Engineer: What surface of the target does this minibinder cover?

Analyst: The target is 5-hydroxyisourate hydrolase from Basidiomycota, and the binder covers the exposed edge of a strand near its C-terminus, along with the neighbouring strands and loops. All structures and binding effects here are computed, and none are measured.

Engineer: The target sequence is MPPARPPQSPITCHVLDSTSGKPAPDMRIRLDRLNTTGFVLQSQGVTDNDGRCSTLLPPGTVLEVGIFKITFFTSEYFTKRGILSFYPFVEIPFEVKSAEEHYHIPCLLSPYSYTTYRGS

The starting binder is GKIFTFTLRLPDGDATVTMVARAPSKEEVIEVIRRQIEVAEKQEDPDMKELVRLLRRLLRRLS

This is the structural model for those sequences.
């Protein structure tokens, strides 16, 4: 029986750049998990030409329940493009409540704003 | 400019949209939201379709 989900990281993201009206390629991404000492690096990645990063954790990784944070290095991204922006980076914390779920984190990005969404 | 933070959480579901913007006024935030809807509507991602729905509800409340 084929798997119900694609062979990708249990945590994925998708970044759209409102200035270009297109996905945001080549953006550095960082994933951290909270423990008793603070947020600890789990993985790093870079968005592809479609503005997606689906390689943060190996496909089939069983997630630990807990609090994670995904960081989008937005100032780097805009600076390389000669665009003035306000936020040095964008951090989106989220809670993993079930190890069997896939967590997809979209980010609609402008130089001075960001929007994210978390579904059930 | 001012920092605007808007969070919309649906009572019958767990869906949450959060928007943060630095802008001179609410009117300029509304224009950012309209632009974001335009960009997101072009995507075929199911989460982007739901995000557009939530952004339209937010826009209605702000207007």
């Amino acid at each position: 029986m084929p798997p119900a989900r694609p062979p990708q990281s249990p945590i994925t993201c998708h970044v759209l750049d409102s200035t270009s009206g297109k996905p945001a390629p080549d953006m550095r991404i960082r994933l951290d998990r909270l423990n008793t000492t603070g947020f600890v690096l789990q993985s790093q990645g870079v968005t592809d030409n479609d503005g997606r990063c689906s390689t943060l954790l190996p496909p089939g990784t069983v997630l630990e329940v807990g609090i994670f944070k995904i960081t989008f290095f937005t100032s780097e991204y805009f600076t390389k493009r000669g665009i003035l922006s306000f936020y040095p980076f964008v951090e989106i914390p989220f809670e993993v409540k079930s190890a069997e779920e896939h967590y997809h984190i979209p980010c609609l990005l402008s130089p001075y704003s960001y929007t994210t969404y978390r579904g059930s | 400019g001012k920092i605007f933070t808007f969070t919309l959480r649906l009572p019958d579901g767990d869906a949450t949209v959060t928007m943060v913007a630095r802008a001179p006024s609410k009117e300029e935030v509304i224009e950012v939201i309209r632009r974001q809807i335009e960009v997101a509507e072009k995507q075929e991602d199911p989460d982007m379709k739901e995000l557009v729905r939530l952004l339209r509800r937010l826009l209605r409340r702000l207007s």

How do they fit together?

Analyst: The binder's second strand pairs with the target's edge, making backbone hydrogen bonds from binder T16, T18, V20 and R22 to target R118, T116, Y114 and Y112, respectively. The binder's helices cover target H14, L16, L108 and Y117. Each mutant is compared with the reference, the best design so far, which begins as this one.

Engineer: What does I3V do?

Analyst: Predicted binding is essentially unchanged, so the reference stays. I3, on the binder's first strand, rests against target F86. The shorter valine makes no steady contact, and binder R22 stops packing against target Y112. These contacts appear dispensable.

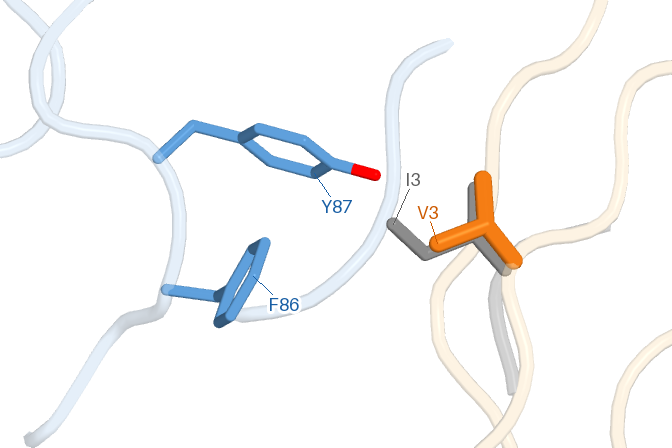
I3V near target F86 and Y87, with the old side chain gray, the new one orange and target residues blue. Here and below, any dashes link polar atoms that lie close in one sampled model; the text counts only contacts that most of the models share.

Engineer: And V32A, D47E and L55P together?

Analyst: They are predicted to diminish binding and are dropped. In the binder's helices, position 32 remains marginal, E47 trades packing on target H104 for a salt bridge with target R52, and P55 reaches target Y117. Binder R35 loses its hydrogen bond to the backbone of target S18. Proline can disrupt a helix, but no edit can be singled out.

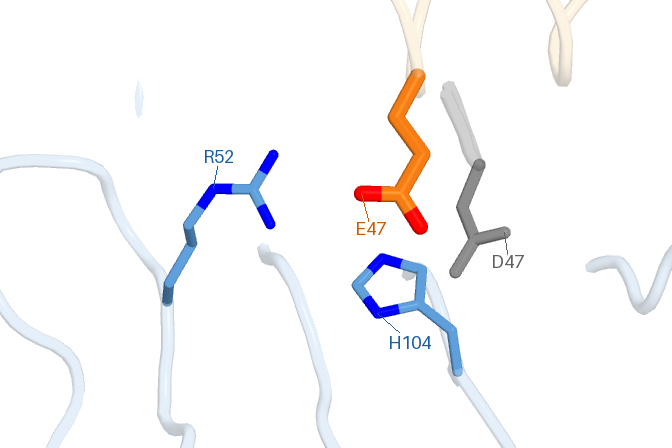
D47E with target R52 and H104.

Engineer: What about D14G?

Analyst: It leaves predicted binding about level and is not kept. This binder loop residue only grazes target R118 and S120, and glycine still brushes S120, so the carboxylate seems to contribute little.

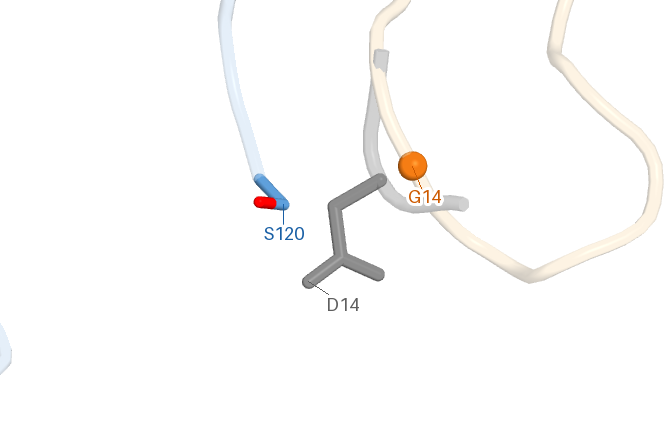
D14G beside target S120.

Engineer: How does V20L fare?

Analyst: Binding is predicted to diminish, so valine stays. Binder V20 packs against target Y114 and pairs with its backbone. L20 instead meets target F86 and pairs with target Y112, while binder T16 moves from target R118 to T116. The strand has slipped two residues, changing its register, meaning which residues face each other. Valine's compact, strand-friendly shape may suit the original alignment better.

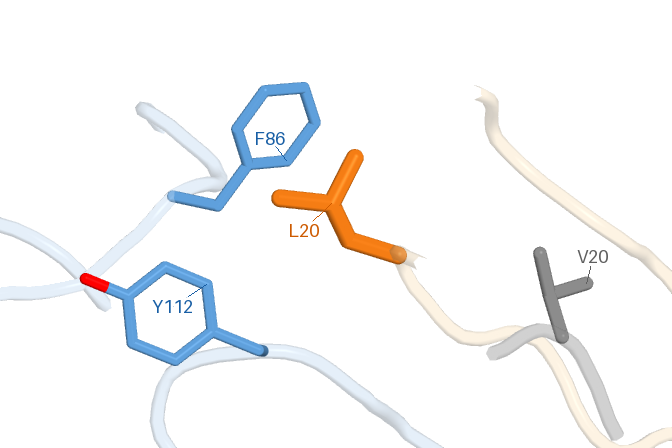
V20L with target F86 and Y112.

Engineer: What happens with A15V?

Analyst: This edit is predicted to diminish binding and is set aside. A15, in the loop before the binder's pairing strand, packs against target Y117, whereas valine only skims target T115 through Y117. The strand slips again, with binder D14 replacing T16 opposite target R118. A larger side chain may fit poorly here.

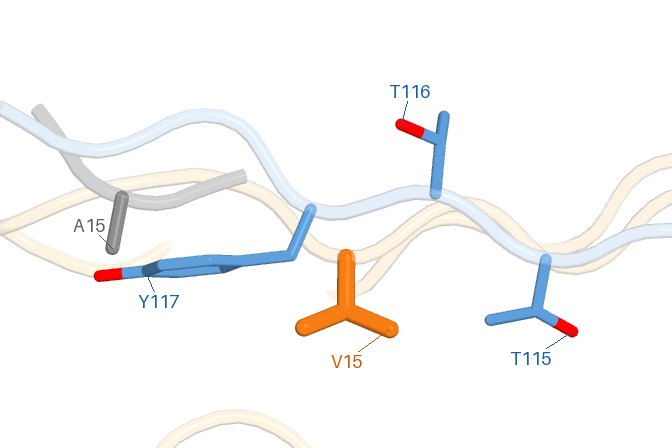
A15V alongside target T115, T116 and Y117.

Engineer: And M19L?

Analyst: No real change in binding is predicted, and the reference keeps methionine. M19, on the pairing strand, lies against target T115, while leucine makes only glancing contact with target Y114 and T115. Another hydrophobic residue apparently serves even with looser packing.

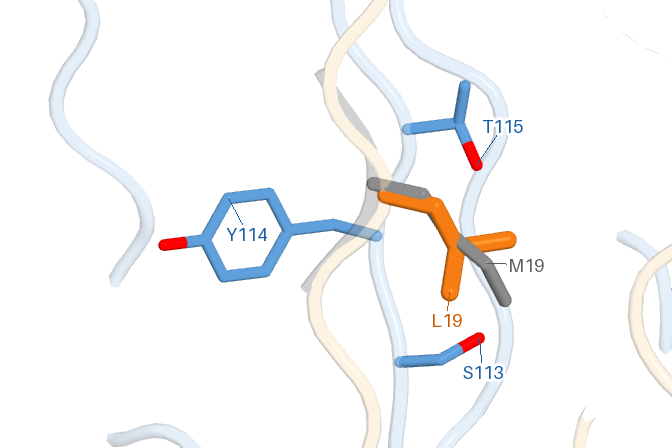
M19L near target S113, Y114 and T115.

Engineer: What comes of V20F, D47N and E50W?

Analyst: The combination is predicted to diminish binding and is discarded. It alters the strand residue against target Y114 and the helix residues against target H104 and Y117. The mutant has no reliable placement, so its contacts cannot be read. Added aromatic bulk might interfere, but the edits' effects are inseparable.

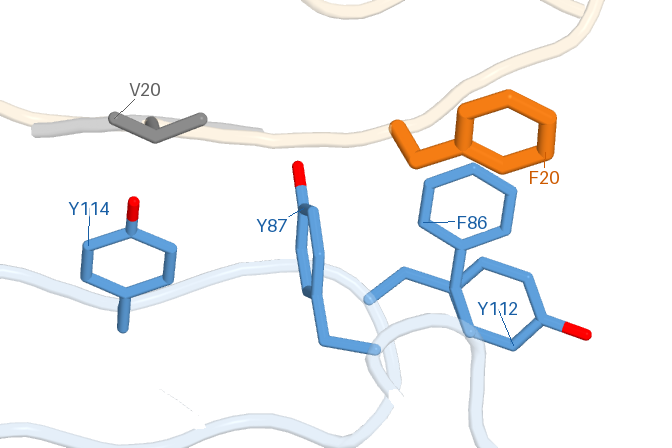
V20F with target F86, Y87, Y112 and Y114.

Engineer: How about A15L, T16W and M19E?

Analyst: They are predicted to diminish binding sharply, and none is kept. The original residues pack on target Y117, pair with target R118 and pack on target T115, respectively. No trustworthy arrangement emerges for the mutant. Bulk at the strand's start and charge at a packing position are both plausible causes.

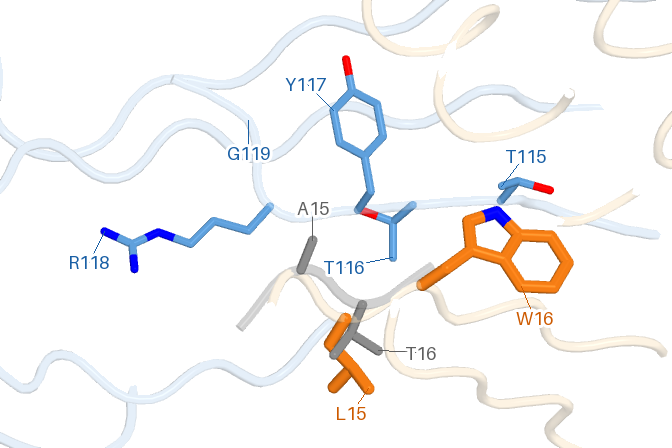
T16W and A15L beside target T115 through G119.

Engineer: And V32S, Q36L and L54M?

Analyst: Predicted binding diminishes greatly, so the reference stands. In the binder's helices, V32 grazes target S110 and S113, L54 packs on target Y117, and Q36 hydrogen-bonds to target T115 and the backbone of L108. Leucine's side chain cannot make such bonds, but with several edits and an uncertain complex, that explanation is tentative.

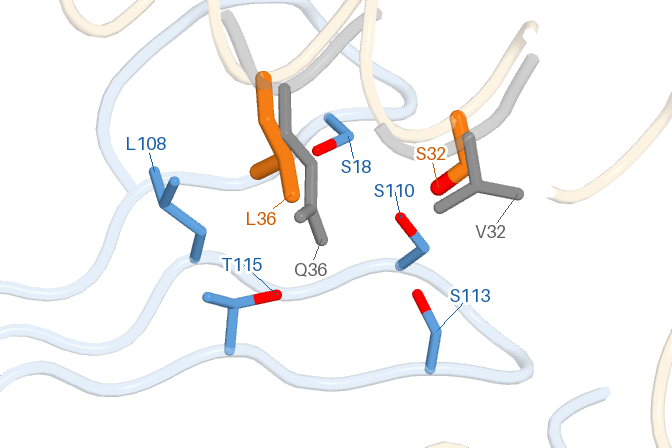
Q36L and V32S with target S18, L108, S110, S113 and T115.

Engineer: What does V17L do?

Analyst: It is predicted to boost binding, and this mutant becomes the reference. V17, on the pairing strand, hardly reaches target T115 through Y117, whereas the longer leucine packs against T115, plausibly filling spare room. Binder V20 gains a backbone hydrogen bond to target S113, although binder I3 and R22 lose their packing on target F86 and Y112, respectively.

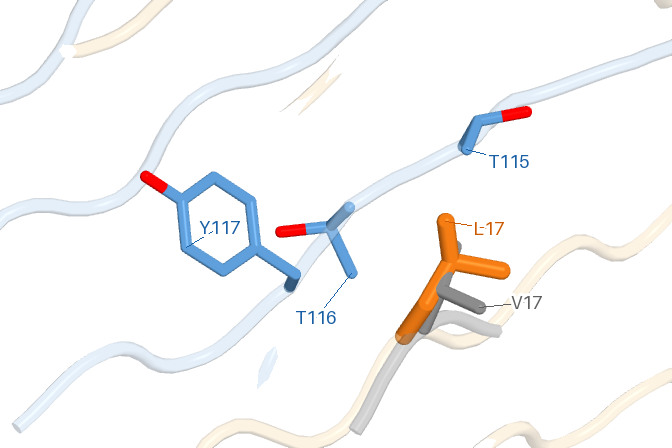
V17L alongside target T115, T116 and Y117.

Engineer: What about M19R?

Analyst: Arginine is predicted to diminish binding severely and is rejected. Methionine packs against target T115, while the mutant cannot be placed with confidence. Since leucine is tolerated and the glutamate-containing mutant also fares badly, this position probably prefers a nonpolar side chain to a charged one.

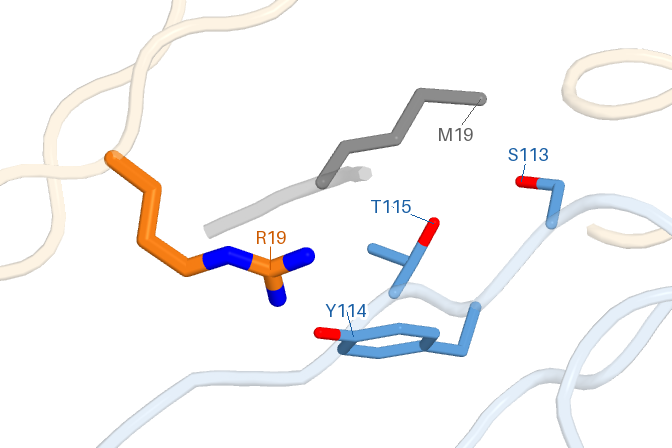
M19R near target S113, Y114 and T115.

Engineer: And A21S?

Analyst: The prediction is diminished binding, so alanine remains. A21, on the pairing strand, tucks against target S113, but serine holds no lasting contact. The register slips, and binder L17 leaves target T115. A hydroxyl may be a poor match for this small packing site.

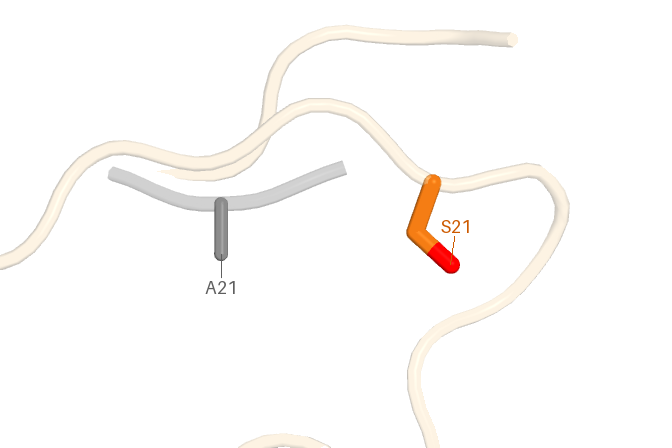
A21S, with no target residue close enough to draw.

Engineer: How does A21G compare with the reference?

Analyst: It is predicted to diminish binding too and is not adopted. The contact with target S113 disappears and the binder shifts, its T18 pairing with target Y114 instead of T116. Taken with serine, this suggests that alanine's methyl group helps hold the alignment.

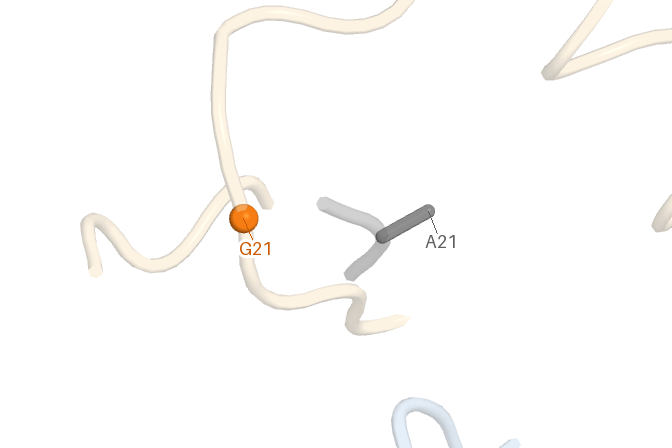
A21G, with no target residue within drawing range.

Engineer: What of V32A, D45Q and L51V?

Analyst: Together they are predicted to diminish binding heavily and are left behind. In the reference, binder V32 is peripheral, loop residue D45 forms a salt bridge with target R52, and helix residue L51 packs on target P106, L108 and Y117. The mutant's position is unresolved. Losing the charge or shortening the hydrophobic side chain could each contribute.

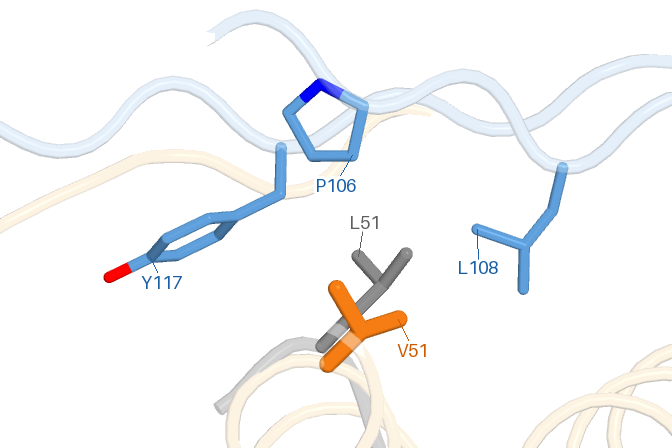
L51V with target P106, L108 and Y117.

Engineer: And L51M?

Analyst: It is predicted to boost binding strongly and joins V17L in the reference. Methionine retains leucine's contacts with target P106, L108 and Y117 and extends to T115 and T116. Binder M48 also gains packing on target L108, and binder R22 on target Y112. A long, flexible, unbranched side chain probably follows this largely hydrophobic surface more closely.

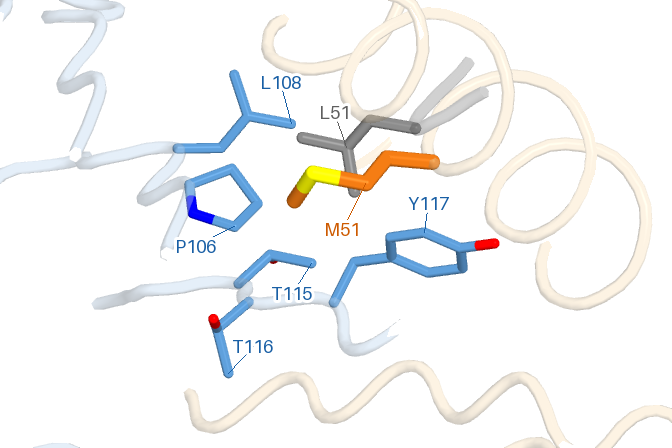
L51M among target P106, L108, T115, T116 and Y117.

Engineer: What happens with D14G, Q36D and D45S?

Analyst: The set is predicted to boost binding, and all three carry forward. Binder G14 stays marginal. In the first helix, D36 still packs on target L108 but exchanges glutamine's hydrogen bonds to target L108, S110 and T115 for one to target S18. Binder S45 gives up aspartate's hydrogen bonds to target H14 and H104, and binder D47 takes them over. Binder A15 also leaves target Y117. The rearranged polar contacts may explain the gain, but credit belongs to the set, and D14G alone is neutral in the starting design.

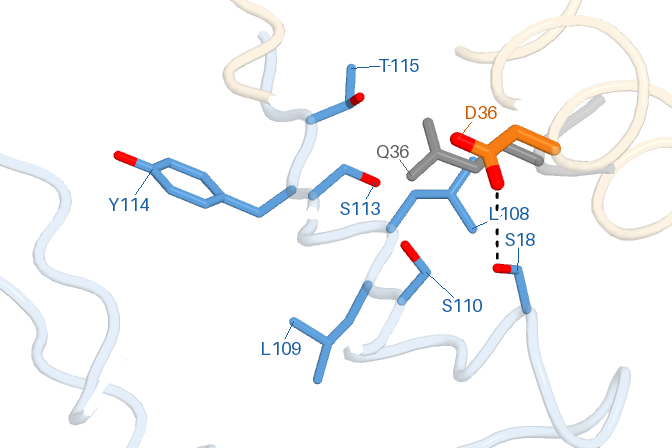
Q36D with nearby target residues including S18, L108, S110 and T115.

Engineer: What does G14Y do?

Analyst: Tyrosine is predicted to diminish binding markedly, so glycine stays. Where the binder's glycine just brushes target S120, Y14 packs against target R118 and pairs with its backbone. This displaces binder T16, shifts the register and takes binder L17 off target T115. The new contact appears to favor a poorer alignment overall.

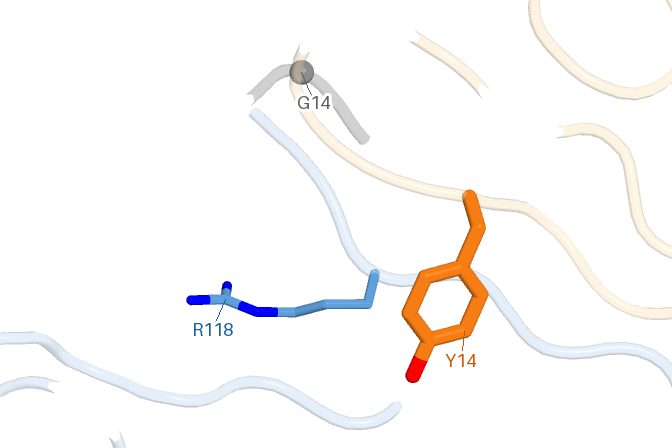
G14Y beside target R118.

Engineer: And R53T?

Analyst: Predicted binding holds steady, and the edit is not retained. Neither residue at this position in the binder's second helix makes a consistent target contact, which fits the lack of effect.

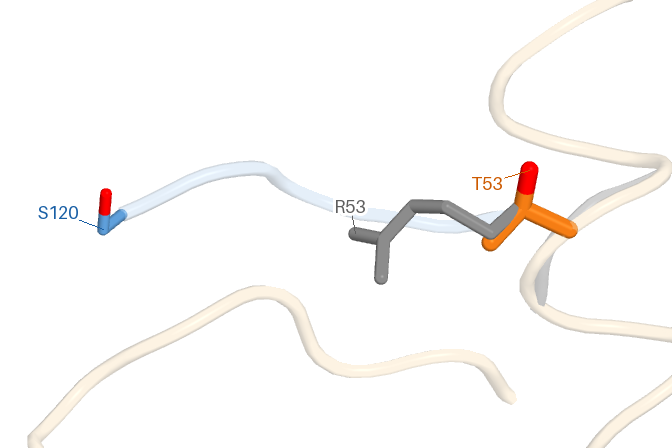
R53T with target S120.

Engineer: Which design is best overall?

Analyst: The one carrying D14G, V17L, Q36D, D45S and L51M. It is predicted to bind far better than the start, with a confidently modelled interface.

Its sequence is GKIFTFTLRLPDGGATLTMVARAPSKEEVIEVIRRDIEVAEKQESPDMKEMVRLLRRLLRRLS

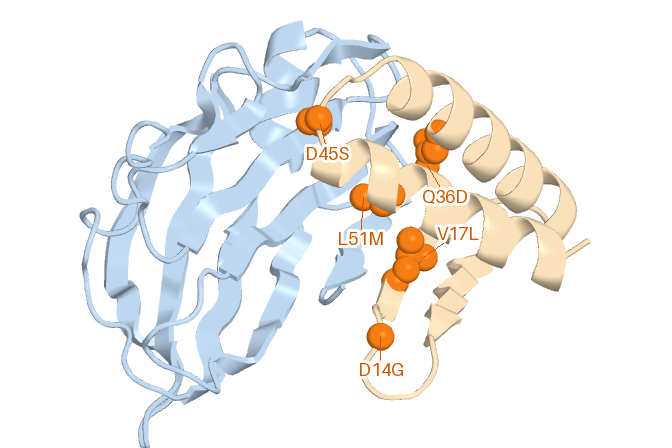
The final complex, with the target pale blue, the binder pale orange and side chains that differ from the start as orange spheres.

Engineer: What does this target want from a binder?

Analyst: The predictions favor a strand held in register, with binder positions 16, 18, 20 and 22 paired to target R118, T116, Y114 and Y112. Along it, they favor leucine at 17 and a nonpolar residue at 19 against target T115, valine at 20 against target Y114, and alanine at 21 against target S113.

From the helices, they favor methionine at 51 across target P106, L108, T115 and Y117, with binder V39 and M48 covering target L16. Polar contacts border this packing: binder D36 to target S18, and binder D47 to target H14 and H104, an arrangement supported only as part of a combination.

Binder positions 3 and 53 tolerate the replacements tried. The predictions argue against an aromatic residue at 14, extra bulk at 15 or 20, charge at 19, and serine or glycine at 21. Even a new contact is worth avoiding if it comes with a strand pulled out of register.